The starting design was a nanobody (VHH) modelled against a bacterial IS116/IS110/IS902 transposase C-terminal domain-containing protein, which it met with its framework and CDR3. All structures and outcomes here were computed, and remain plausible predictions untested by experiment.

Target sequence: MANNHDPVSYALLQTIHGVGKILALIILYEIENIRRFASVQDFVSYSRLVKCAKESNGKKCGSGGSKIGNAHLKWAFSEAAVFFLNGNEPAKKYLDRLTKKHGKSKALSILAHKLGRAVYFMLKNKEAFDQNKFLNL

Starting design: QVQLQESGGGLVQAGGSLRLSCVASGRTPDSNSFVWFRQAPGKERKFVAAIERGRITYAESVKGRFTISRDNAKNTVHLQMNSLKPEDTAVYYCHSPYDDSNAFYWGKGTQVTVSS

Numbering ran sequentially along each chain, without an antibody scheme. Framework residues R45 and F47 formed backbone hydrogen bonds with target A128 and K126, F37 and W106 lay against target T15 and A128, and E44 and K46 formed salt bridges with target K133 and E127. In CDR3, P97, Y98 and F104 covered the helix carrying target Y10, A11 and T15.

The first mutant combined H95M, P97E and D99N in CDR3 and was inferior to the start by the score. P97 had rested on target Y10 and A11 and hydrogen-bonded through its backbone to target Q14, whereas H95 and D99 had only grazed the surface. The mutant could not be placed reliably, leaving the cause unresolved.

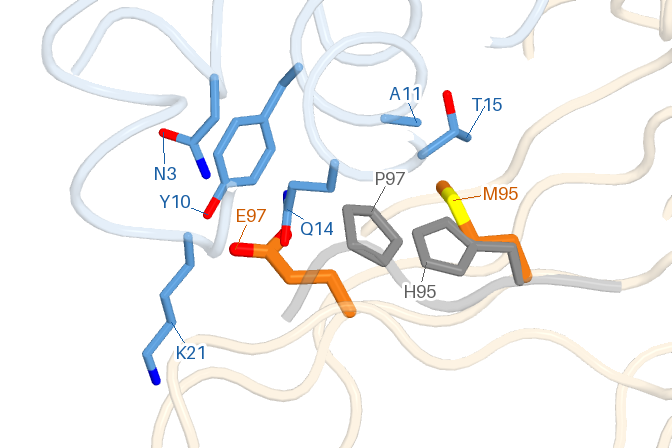
P97E and H95M overlaid on the earlier pose near target Y10, A11 and Q14, with old side chains gray, new ones orange and target residues blue. These views use one predicted model apiece and draw its polar contacts as dashes; the text counts only contacts that most of the models share.

With N102L in CDR3, computed binding went up, and this mutant became the running best. Asparagine had brushed target H17 and G20, and leucine only brushed target G18, so the contacts did not explain the gain.

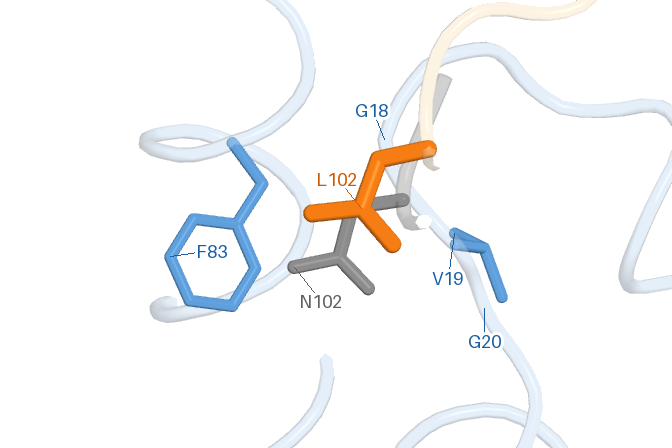
N102L beside target G18, V19 and G20.

Y98W was inferior by the score. Tyrosine had leaned on target Y10, and no dependable pose emerged with tryptophan, whose larger ring may have been hard to accommodate.

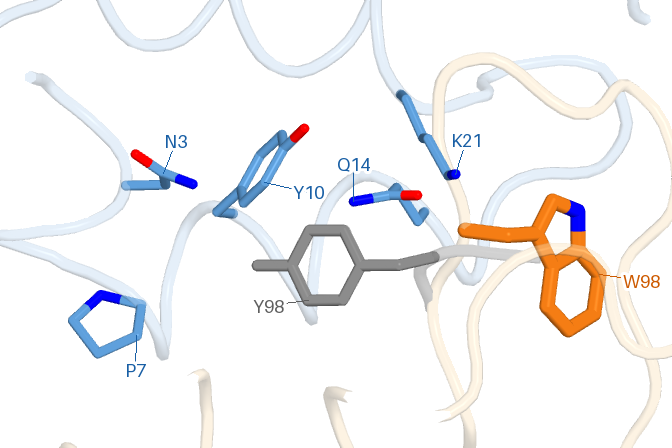
Y98W overlaid on the earlier pose near target Y10 and Q14.

P97Q with Y98D sent computed binding sharply down. Two rings that had met target Y10, A11 and Q14 gave way to polar side chains, but the resulting pose was too uncertain to show which change mattered.

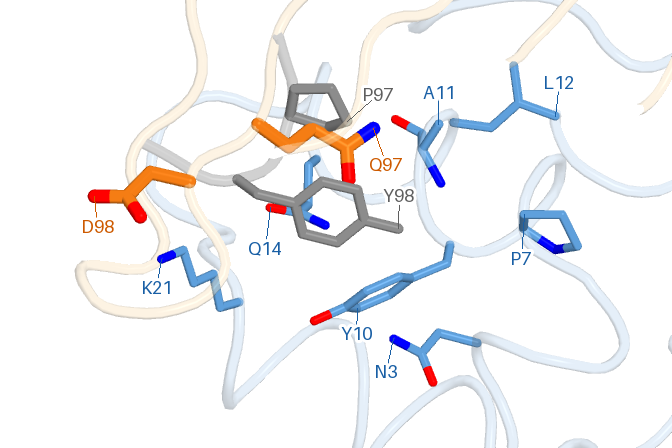
P97Q and Y98D overlaid on the earlier pose near target Y10, A11 and Q14.

The mutant carrying T57Y, Y98G and F104K was far superior by the score and became the running best. Where F104 had lain on target T15, K104 hydrogen-bonded to the backbone of target Q14 and V19, plausibly because its ammonium group suited carbonyls exposed at the helix end. In CDR2, position 57 moved from target V8 to P7, while G98 gave up the contact with target Y10. The pose shifted, and binder S101 gained a backbone hydrogen bond with target G18, although binder K46 lost its salt bridge. No single change could be credited from this mutant alone.

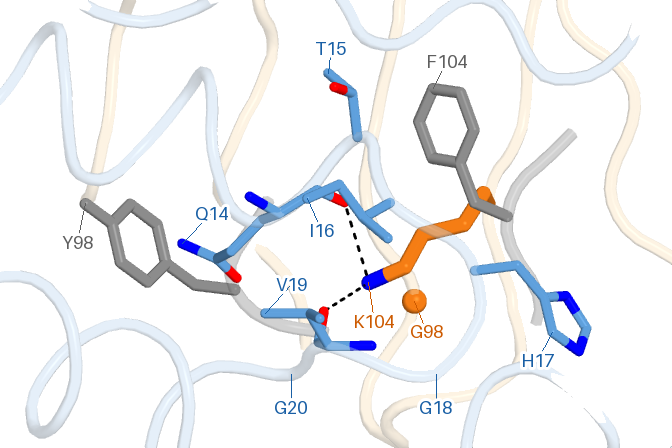
F104K and Y98G with target Q14, H17 and V19.

Y57I, H95Y and S101V together drove computed binding far down. I57 still met target P7, and Y95 added a hydrogen bond to the backbone of target Q14. However, V101 lacked serine's backbone bond with target G18, perhaps because a branched side chain distorted the loop.

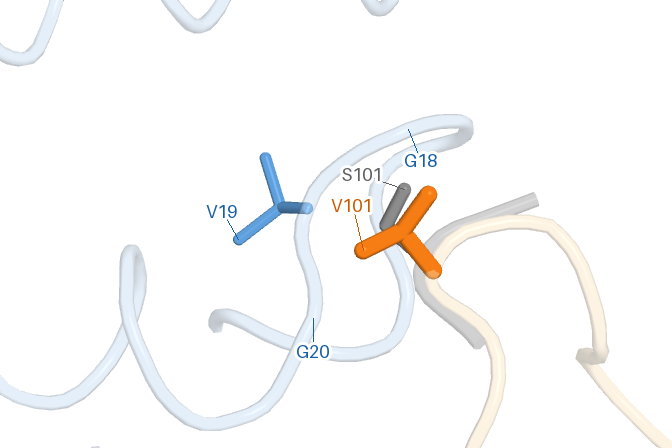
S101V beside target G18, V19 and G20.

K104I alone was far inferior by the score. Isoleucine's side chain could not donate lysine's hydrogen bonds to target Q14 and V19, and no reliable pose was found, suggesting that this site needed a polar partner.

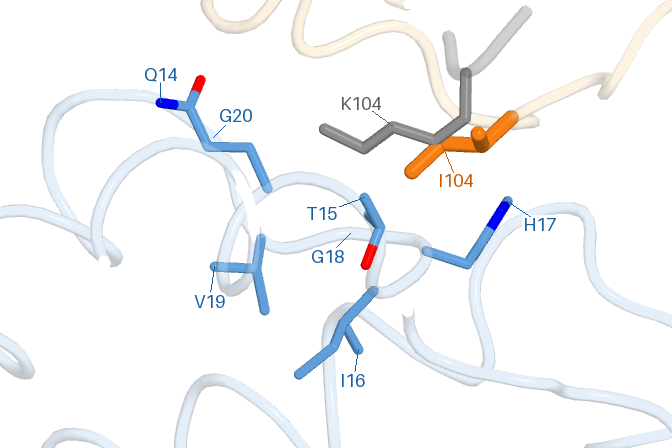
K104I with target Q14, H17 and V19.

Computed binding went down with S101M, L102Y and K104R. M101 kept the backbone bond with target G18 and reached target F83, and Y102 added a hydrogen bond to target N86. R104 stayed against target H17 without lysine's hydrogen bonds, a loss that may have outweighed those additions.

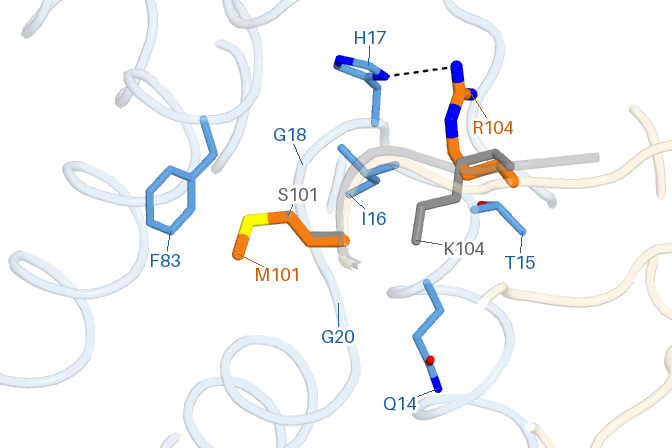
K104R and S101M near target H17, G18 and F83.

The combination of P97N, S101T and K104N was inferior by the score. N97 gained hydrogen bonds to target Q14, and T101 retained the bond with target G18. N104 bonded to the backbone of target T15 instead of Q14 and V19, possibly for lack of reach.

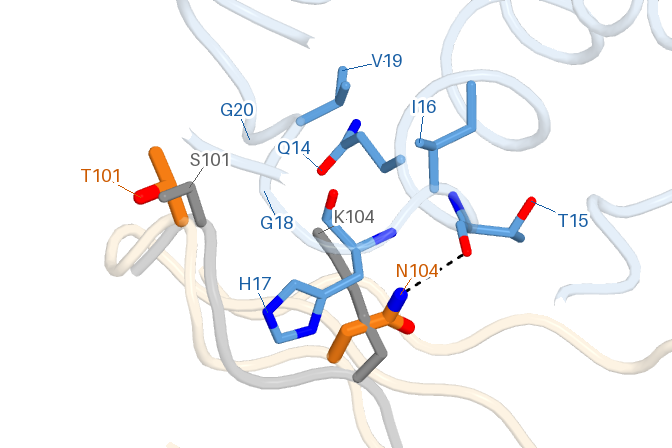
K104N and S101T near target Q14, T15 and G18.

After R55N and Y57M in CDR2, computed binding went steeply down. R55 had hydrogen-bonded to target N4, which the shorter asparagine scarcely reached, and methionine replaced the aromatic ring against target P7. Either change could have been responsible.

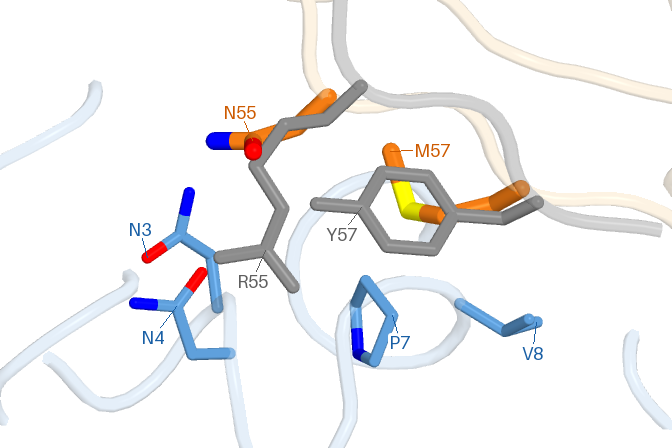
Y57M and R55N near target N4 and P7.

E52R, Y57A and K104R gave a mutant that was inferior by the score. R52 in CDR2 settled against target Y10, and this time R104 hydrogen-bonded to the backbone of target Q14, I16 and V19. A57 nearly lost touch with target P7, a possible cause, since proline rings pack well against aromatic faces.

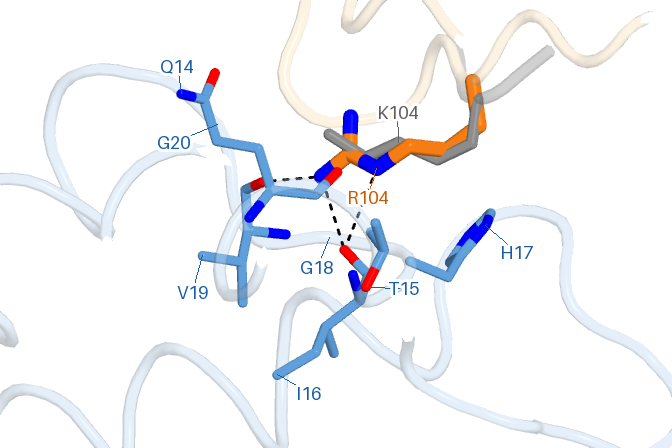
K104R with target Q14, I16 and V19.

S101T on its own brought computed binding down. Serine had nestled against target G18 and V19, bonding to the G18 backbone, whereas threonine held no lasting contact. Its extra methyl group may have made that close approach less dependable, though the bond had survived in the earlier T101 mutant.

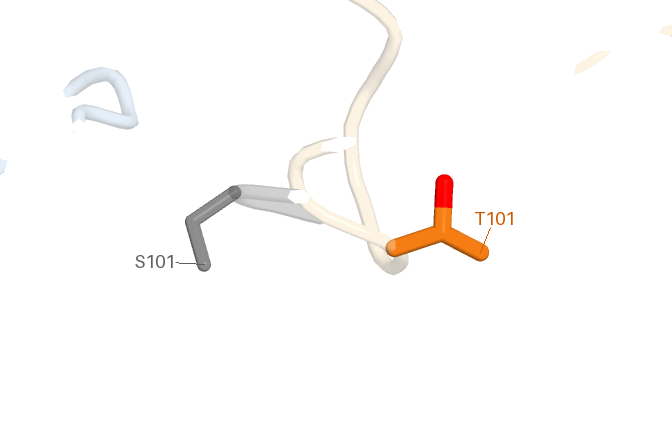
S101T with the old binder overlaid on the new pose and no target residue near enough to draw.

The mutant with R55T, Y57R and P97L was far inferior by the score. It replaced the partners of target N4, P7 and Q14 at once, and without a trustworthy pose the effects could not be separated.

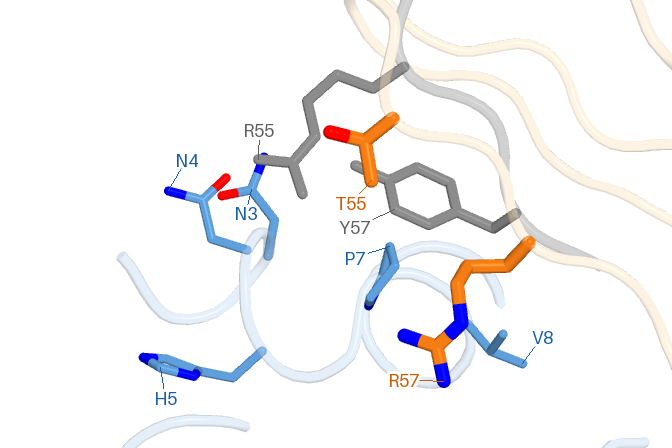
Y57R and R55T near target N4, P7 and V8.

Pairing P97N with L102N moved computed binding up, making this the running best. N97 stayed against target Q14, and the restored N102 hydrogen-bonded to target H17, where leucine had only packed. Binder D99 also gained a salt bridge with target K21. Leucine had been favored at 102 before the pose shifted, so the preference may have depended on the pose, or the gain may have come from N97.

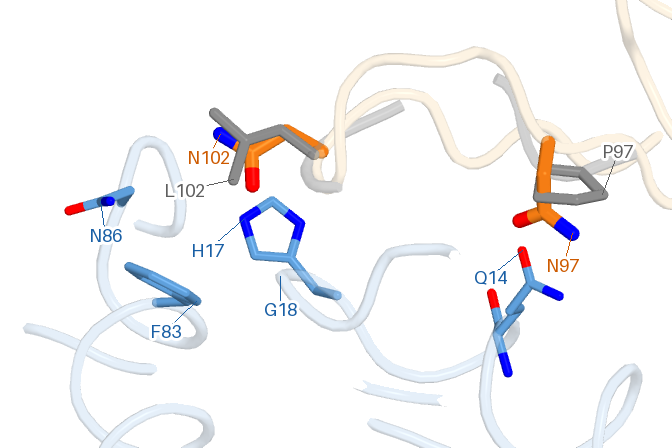
L102N and P97N near target Q14, H17 and N86.

With K104T, computed binding went far down. Threonine rested on target T15 and made neither of lysine's bonds to target Q14 and V19, while binder S101 and N102 lost packing against target G18 and H17. The long lysine had probably helped hold this stretch of CDR3 in place.

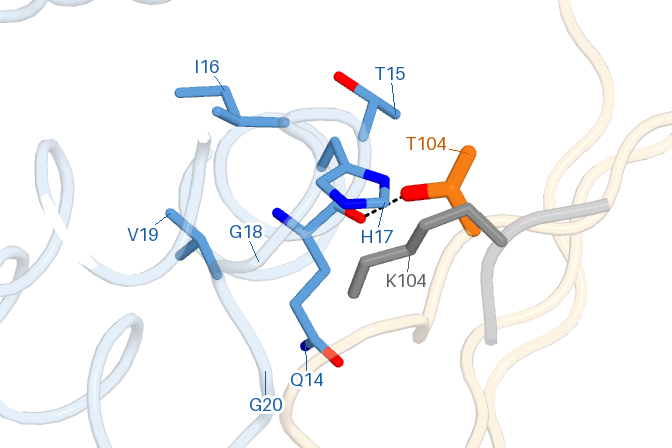
K104T with target Q14, T15 and V19.

A103F combined with K104T was far inferior by the score. F103 reached target H17 and G87, where alanine had made no stable contact, but lysine's hydrogen bonds were again missing. Binder F47 and S101 also lost their backbone bonds with target K126 and G18, and a new one from binder N102 to G18 apparently did not compensate.

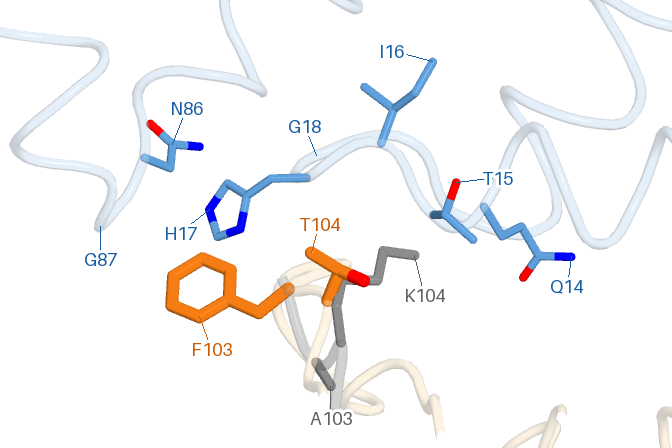
K104T and A103F near target Q14, H17 and G87.

E52R, R55Y and G98K took computed binding sharply down. These positions had little or no contact before or after, so their own contacts did not explain the fall. Binder S101 lost its hold on target G18, suggesting an indirect effect on the shape of CDR3.

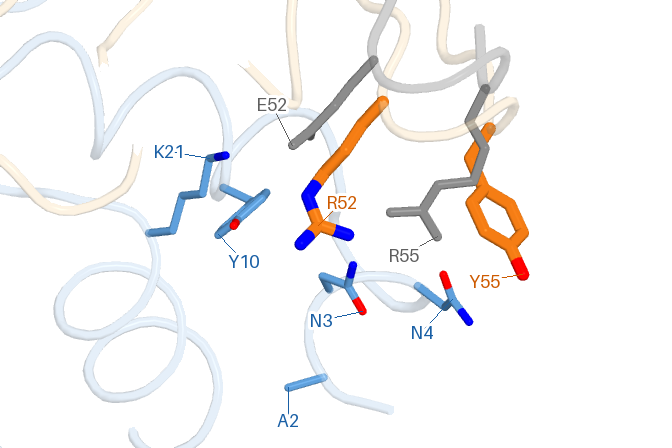
E52R and R55Y near target N3, N4 and Y10.

The overall best was the mutant produced by P97N and L102N, far superior to the start by the score and with a confidently predicted interface. It carried T57Y, P97N, Y98G and F104K, position 102 having returned to asparagine.

Final design: QVQLQESGGGLVQAGGSLRLSCVASGRTPDSNSFVWFRQAPGKERKFVAAIERGRIYYAESVKGRFTISRDNAKNTVHLQMNSLKPEDTAVYYCHSNGDDSNAKYWGKGTQVTVSS

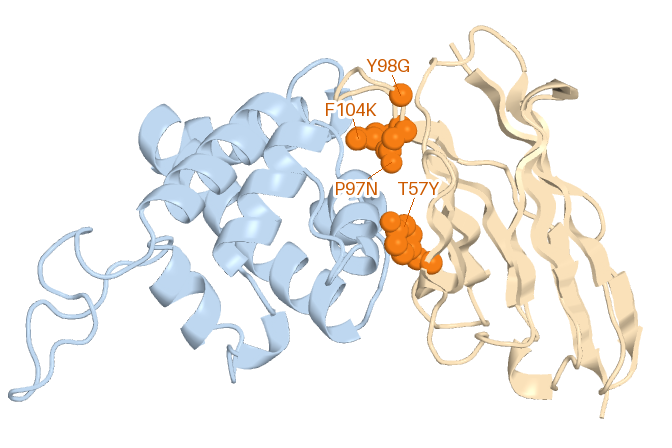
The whole final complex, with the target pale blue, the binder pale orange and side chains differing from the start as orange spheres.

Taken together, the predictions favored a binder that engaged the target's exposed backbone in two places. Framework R45 and F47 paired with target A128 and K126, supported by aromatic F37 and W106, although none of these was varied. In CDR3, the clearest preference was for lysine at 104, a long donor reaching the backbone of target Q14 and V19, followed by a small serine at 101 against target G18. Evidence from combined changes also favored tyrosine at 57 on target P7, glycine at 98, and asparagines at 97 and 102 beside target Q14 and H17. The predictions argued against short or hydrophobic residues at 104, β-branched residues at 101 and tryptophan at 98, and no mutant that replaced R55 or put arginine at 104 came out ahead. Extra packing elsewhere did not restore computed binding once the CDR3 hydrogen bonds to the target backbone were lost.